Side-chain substitutions in a minibinder against a Micromonospora DUF4367 domain-containing protein

The surface that this minibinder covers on the DUF4367 domain-containing protein from Micromonospora is built from strands, adjoining loops and a short helical stretch. It mixes aromatic and aliphatic side chains with charged groups and exposed backbone.

Target sequence: MPSPLPSQRPASLDEAQRHVRFPIRVPAALGAPEQVLVADPDGTGTYRVATLLYRGGALRLDAFDGRLDPVFHKQIGGPGVEWVTVDGDFAVWIGGPHELAYVDRAGVERVETARLAAATLIWEDAGVSYRLEGHLTRDAAVRIAASLG

Starting binder sequence: SDAEEFLRRADELLETDPAAALDYYIYVYYYYGGMSSREALAALNDRLREKGFADFDELLERIRQ

The predicted pose of the binder on its target:
Amino acid sequence: MPSPLPSQRPASLDEAQRHVRFPIRVPAALGAPEQVLVADPDGTGTYRVATLLYRGGALRLDAFDGRLDPVFHKQIGGPGVEWVTVDGDFAVWIGGPHELAYVDRAGVERVETARLAAATLIWEDAGVSYRLEGHLTRDAAVRIAASLG
Amino acid sequence: SDAEEFLRRADELLETDPAAALDYYIYVYYYYGGMSSREALAALNDRLREKGFADFDELLERIRQ
């Protein structure tokens, strides 16, 4: 079943950087990504999402041009969901398998049903929203997030 | 304003439902106020100190109890 999220395609880091209008940050704790993906542009032709893949795709860092979507706020209060901080930014930690909530290209709130997301840290820094997903402890996720600089 | 009313309601909830208070504060500062995450957390910390908390971490500790 196709995901309602934008399609992503492989790119080099340099190619991805030429597409997006924000600096792609590589977490020092992880080093060079194994693969970089760029999502298809939005309706205005703007590329808004770059993804860094690690550990054969089991660990991913999505960077979105823009603020945290309110749909992420709606996950607060669920089991295993808690507020934390990353270097003076508030962040949401979701400690186990969960449904991925997002806003699709038409602005509609949806839940991805094709797979459960693994443990995830969500935060915003300098106008870029980040989603780090993988087999992580909370402390490890926060260390990786803080290593973006 | 609506933002000031939501902050007042958040203040009222701090002792009885700190999780709800936090939701209101984040909504007001970050979403309504248009602050960055860092600015919103700083504003929240200032407000919490006025209410007798040390900072956001102390509020989180209260919520987890």

All structures and outcomes described here are computational predictions, and none has been tested experimentally. Each round modifies the baseline, meaning the best design so far, and is judged against it. The helical binder has 65 residues, and every residue named with a higher number belongs to the target.

Round 1 makes the substitution L41→F in helix 3, and predicted binding is weaker. Leucine rests against target G88 and D89. Phenylalanine also reaches F90, but nearby binder S37 loses its hydrogen bond to the F90 backbone and its packing against D89. The larger ring may push its neighbour out of place, and L41 stays.

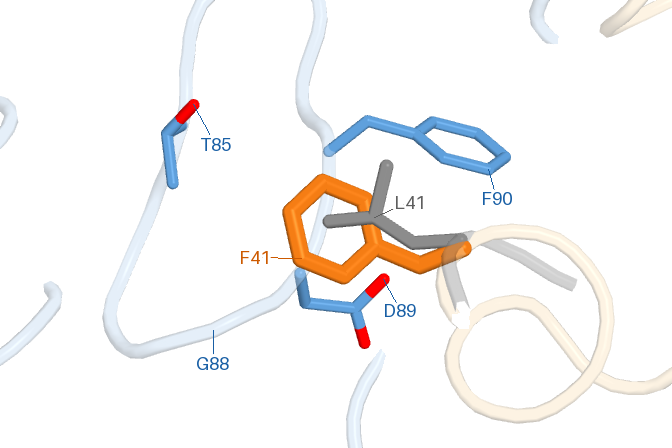
L41→F beside target G88, D89 and F90, with the old side chain in gray, the new one in orange and target residues in blue. The close-ups each come from a single predicted structure, whose polar contacts are dashed; a bond that most other predictions lack is treated as absent in the text.

Round 2 combines Y30→H + L60→H and gives much weaker predicted binding. In the baseline, Y30 of helix 2 lies against target R67, L68 and F90 and hydrogen-bonds to E124 and the L68 backbone, while L60 of helix 4 contacts W83. The variant cannot be placed reliably, so the loss cannot be traced to either histidine. Both are dropped.

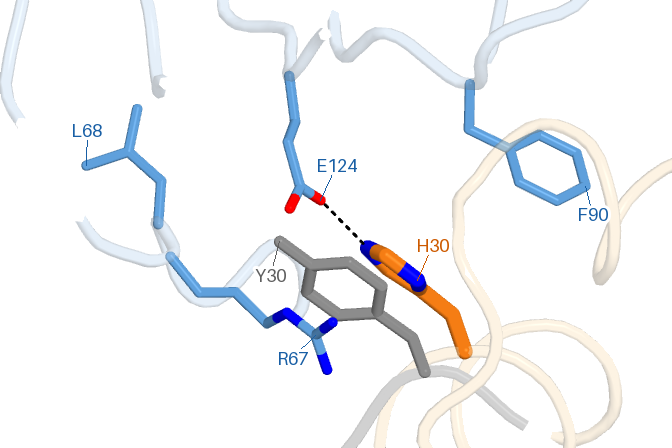
Y30→H with target R67, L68, F90 and E124.

With A19→L + D23→I in round 3, predicted binding is stronger, and the pair enters the baseline. Both positions are in helix 2. L19 grazes target G77 and W83 where alanine had no lasting contact, whereas I23 gives up the aspartate's faint contact with I76 and W83. Binder R64 also loses its salt bridge to E82. These contacts do not explain the gain, although a less polar face may suit the hydrophobic surroundings.

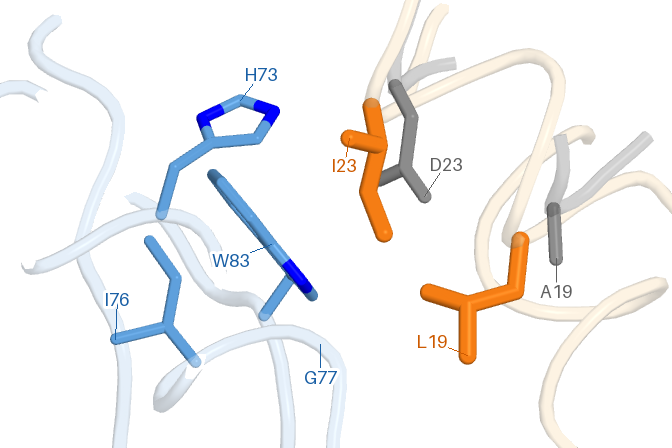
A19→L + D23→I near target H73, I76, G77 and W83.

Round 4 tests Y30→F, which weakens predicted binding sharply. The ring still meets target F90 and E124, but the hydrogen bonds to E124 and the L68 backbone disappear, along with this residue's hold on R67. The tyrosine hydroxyl, the only group removed, probably anchors the whole ring. Y30 is retained.

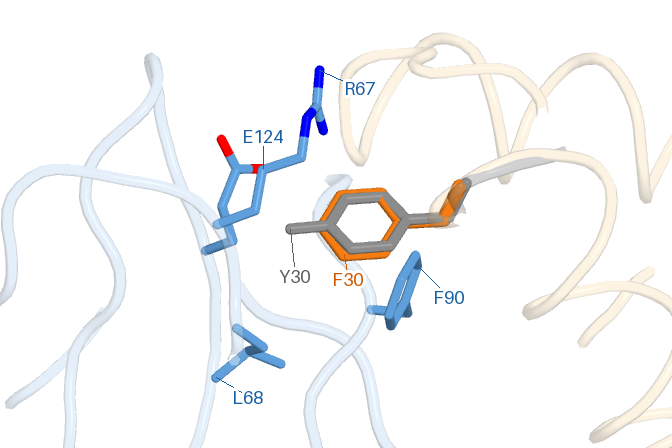
Y30→F among target R67, L68, F90 and E124.

In round 5, L41→V strengthens predicted binding and is carried forward. The side chain trades contact with target G88 for F90, while binder F56 gains contact with F90 and L60 with V84. Phenylalanine at position 41 also reached F90, so the benefit more likely comes from valine's compact shape letting the helices settle closer.

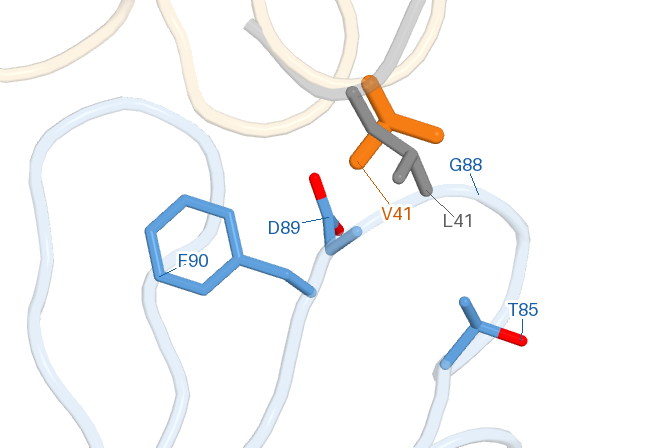
L41→V next to target T85, G88, D89 and F90.

Round 6 introduces R38→K in helix 3, and predicted binding is stronger. Lysine preserves the salt bridges to target D89 and D125 and gives up arginine's hydrogen bond to the D87 backbone. Either positive side chain complements this acidic patch, and the contacts leave the advantage of lysine unexplained. K38 joins the baseline.

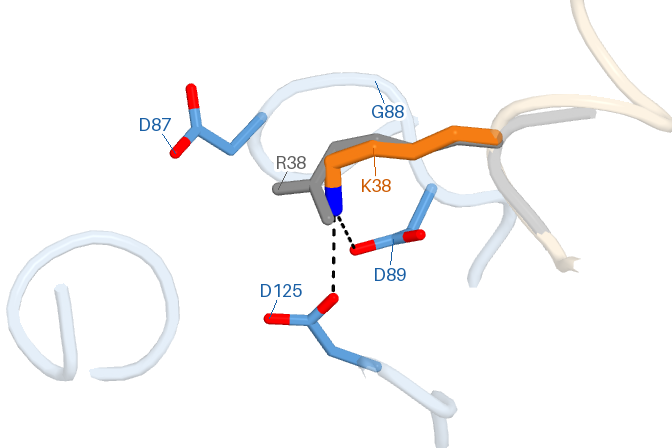
R38→K with target D87, G88, D89 and D125.

I26→Y + S37→P, in round 7, leaves predicted binding far weaker and is discarded. Baseline I26 in helix 2 sits against target W83 and F90, and S37 in helix 3 hydrogen-bonds to D89 and the F90 backbone. No dependable binding mode emerges for the variant. Tyrosine could crowd the aromatic patch and proline cannot donate a hydrogen bond, but their effects are not separated.

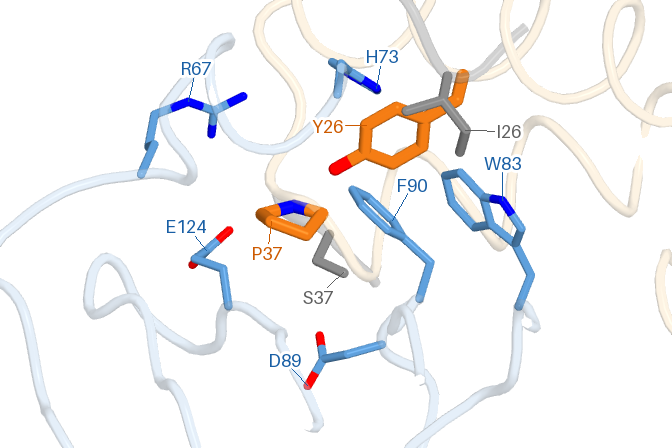
I26→Y + S37→P laid onto the earlier design's pose, near target W83, D89, F90 and E124.

Round 8 places F56→H in helix 4, with weaker predicted binding as the result. Phenylalanine leans on target T85, whereas histidine contacts W83 instead. The smaller, more polar ring may cover this strand less well, and the baseline keeps F56.

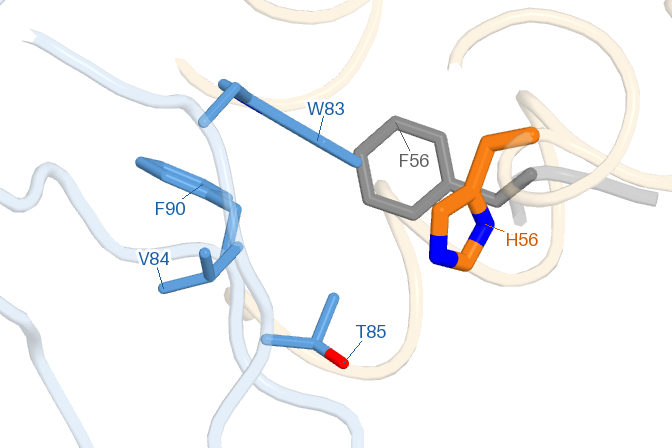
F56→H beside target W83, V84, T85 and F90.

After I26→W + G34→W in round 9, predicted binding is much weaker. The substitutions replace an isoleucine fitted against target W83 and F90 and a loop glycine that only brushes R67. The variant's position on the target is uncertain. Crowding at the interface and strain in the loop are both plausible, and neither tryptophan is kept.

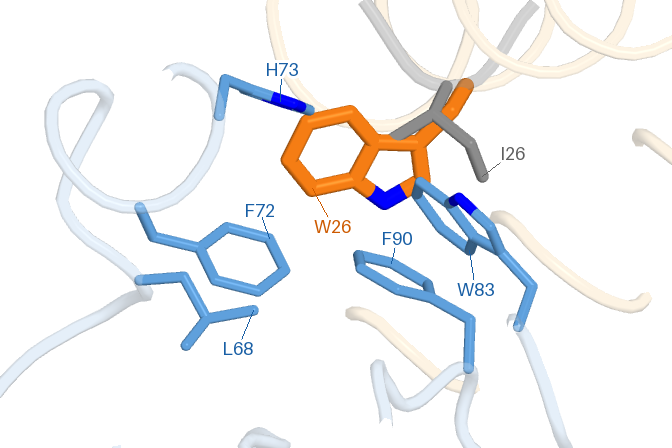
I26→W overlaid on the earlier design's pose, with target L68, F72, H73, W83 and F90.

Round 10 brings Y30→L and a large weakening of predicted binding. Leucine maintains the packing and backbone hydrogen bond with target R67 but loses L68, F90 and E124. It appears to lack both the reach and the polar tip needed to span this site, so tyrosine remains.

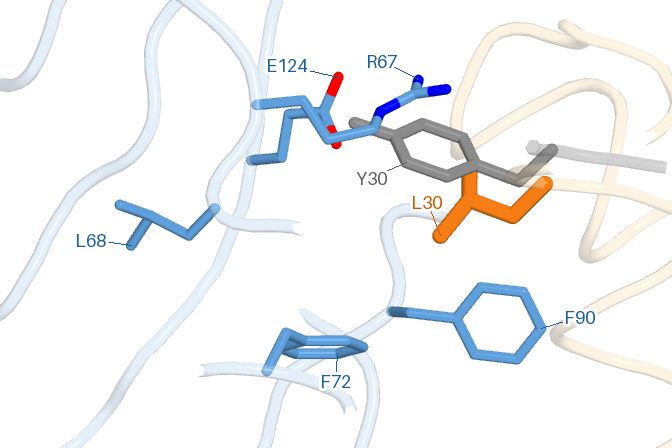
Y30→L with target R67, L68, F90 and E124.

For V41→A + R64→F in round 11, predicted binding is far weaker, and the baseline stands. V41 contacts target F90, while R64 in helix 4 lies near the like-charged R138. Alanine may be too small to reach F90, or phenylalanine may suit position 64 poorly despite removing the repulsion. Without a trustworthy model of the complex, the cause stays open.

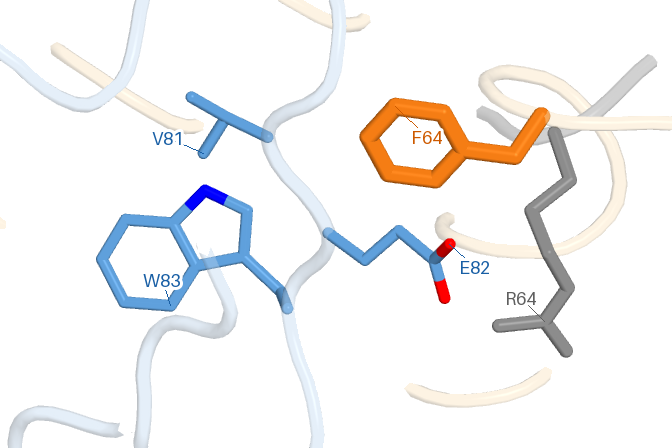
R64→F alongside target V81, E82 and W83.

Round 12 pairs I26→F + S37→D, and predicted binding weakens greatly. The variant has no well-defined placement to compare with the baseline's contacts at target W83, D89 and F90. Aspartate would bring negative charge close to D89 and E124, and phenylalanine would add bulk against the aromatic patch. Either could be responsible, and both are set aside.

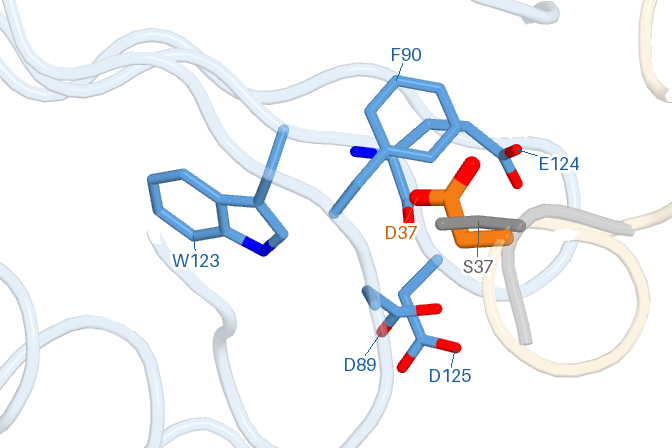
S37→D superimposed on the earlier design's pose, near target D89, F90, E124 and D125.

In round 13, S37→A alone makes predicted binding much weaker. Alanine still touches target D89 and F90, and its backbone forms a hydrogen bond to E124, but serine's bonds to D89 and the F90 backbone are gone. Binder K38 also loses its packing against D89. Small size thus seems insufficient without the hydroxyl, and S37 stays.

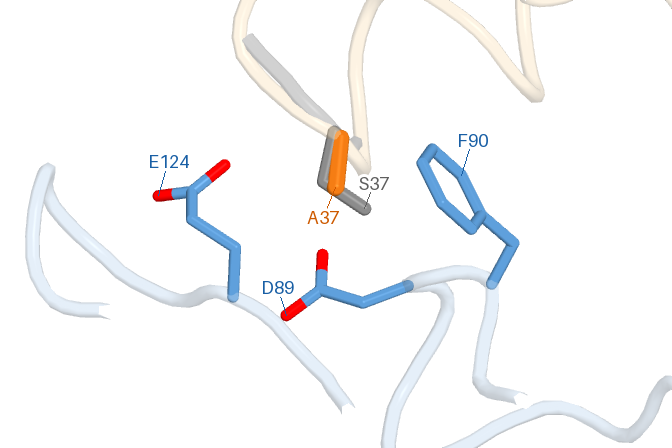
S37→A with target D89, F90 and E124.

Round 14 applies Y30→H by itself, giving far weaker predicted binding and leaving the baseline unchanged. Histidine keeps contact with target F90 and a hydrogen bond to E124 but lets go of R67 and L68. Together with the phenylalanine and leucine variants, this suggests that position 30 must engage both sides of its site at once.

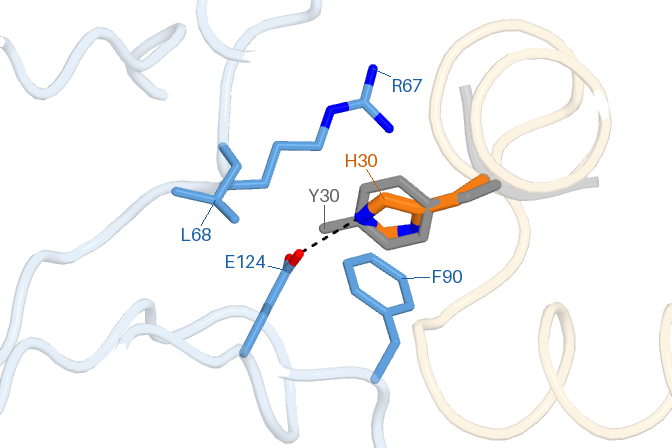
Y30→H amid target R67, L68, F90 and E124.

V28→A + Y31→F, both in helix 2, yields stronger predicted binding in round 15 and is adopted. Position 28 has no persistent target contact before or after. Y31 lay against target P70 and H73, whereas F31 nestles against L68, P70 and F72, and binder Y27 now contacts and hydrogen-bonds to H73. A ring without a hydroxyl plausibly suits this nonpolar patch, although an indirect contribution from A28 cannot be excluded.

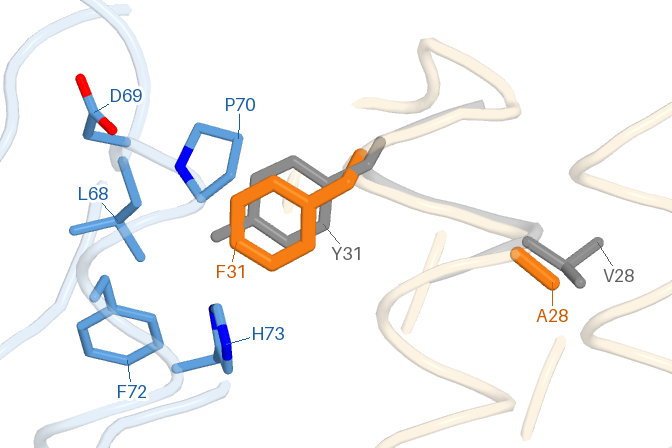
V28→A + Y31→F with target L68, P70, F72 and H73.

Round 16 substitutes S37→Y, and predicted binding is much weaker. No reliable bound arrangement is found. Tyrosine has a hydroxyl, but its ring probably cannot fit where serine bonds to target D89 and the F90 backbone. Serine is kept.

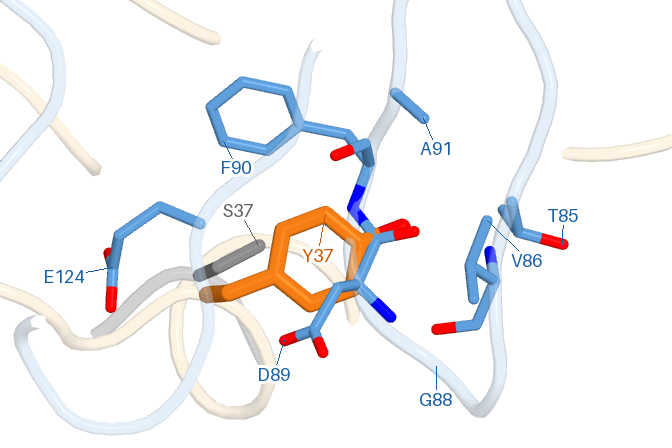
S37→Y laid onto the earlier design's pose, near target G88, D89, F90 and E124.

The best design overall is the baseline from round 15. It carries A19→L + D23→I + V28→A + Y31→F + R38→K + L41→V, and its predicted binding is far stronger than that of the starting design, with a confidently modelled interface.

Final binder sequence: SDAEEFLRRADELLETDPLAALIYYIYAYYFYGGMSSKEAVAALNDRLREKGFADFDELLERIRQ

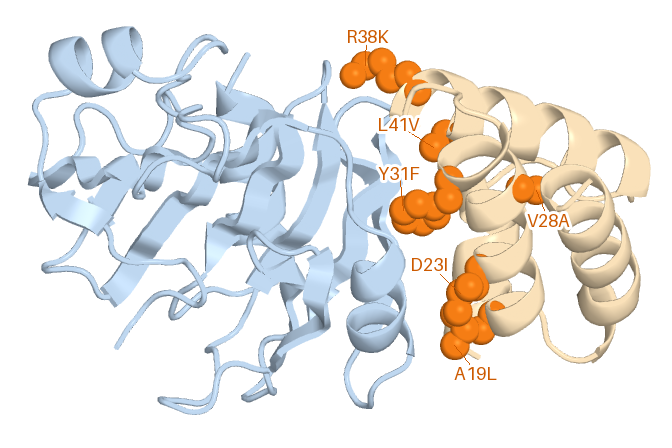
The whole final complex, with the target in pale blue, the binder in pale orange and side chains that differ from the start as orange spheres.

Against this target, the predictions favor a binder with two closely fitted hydroxyl anchors. Tyrosine at binder position 30 spans target R67, L68, F90 and E124, and serine at position 37 hydrogen-bonds to D89 and the F90 backbone. Beside them, a positive side chain at position 38 pairs with D89 and D125, with lysine preferred to arginine.

Around these anchors, the favored surface is largely hydrophobic. Binder L22, I26 and L60 cover target W83, I26 and a compact V41 meet F90, and F56 rests on T85. F31 occupies the patch around P70 while Y27 engages H73, although F31 is supported only together with A28, as L19 is with I23.

The predictions argue against replacing Y30 even with a similar ring, against removing the hydroxyl or adding bulk at position 37, and against phenylalanine at 41 or histidine at 56. Aromatic residues at position 26 also warrant caution, though each was tried only alongside another substitution.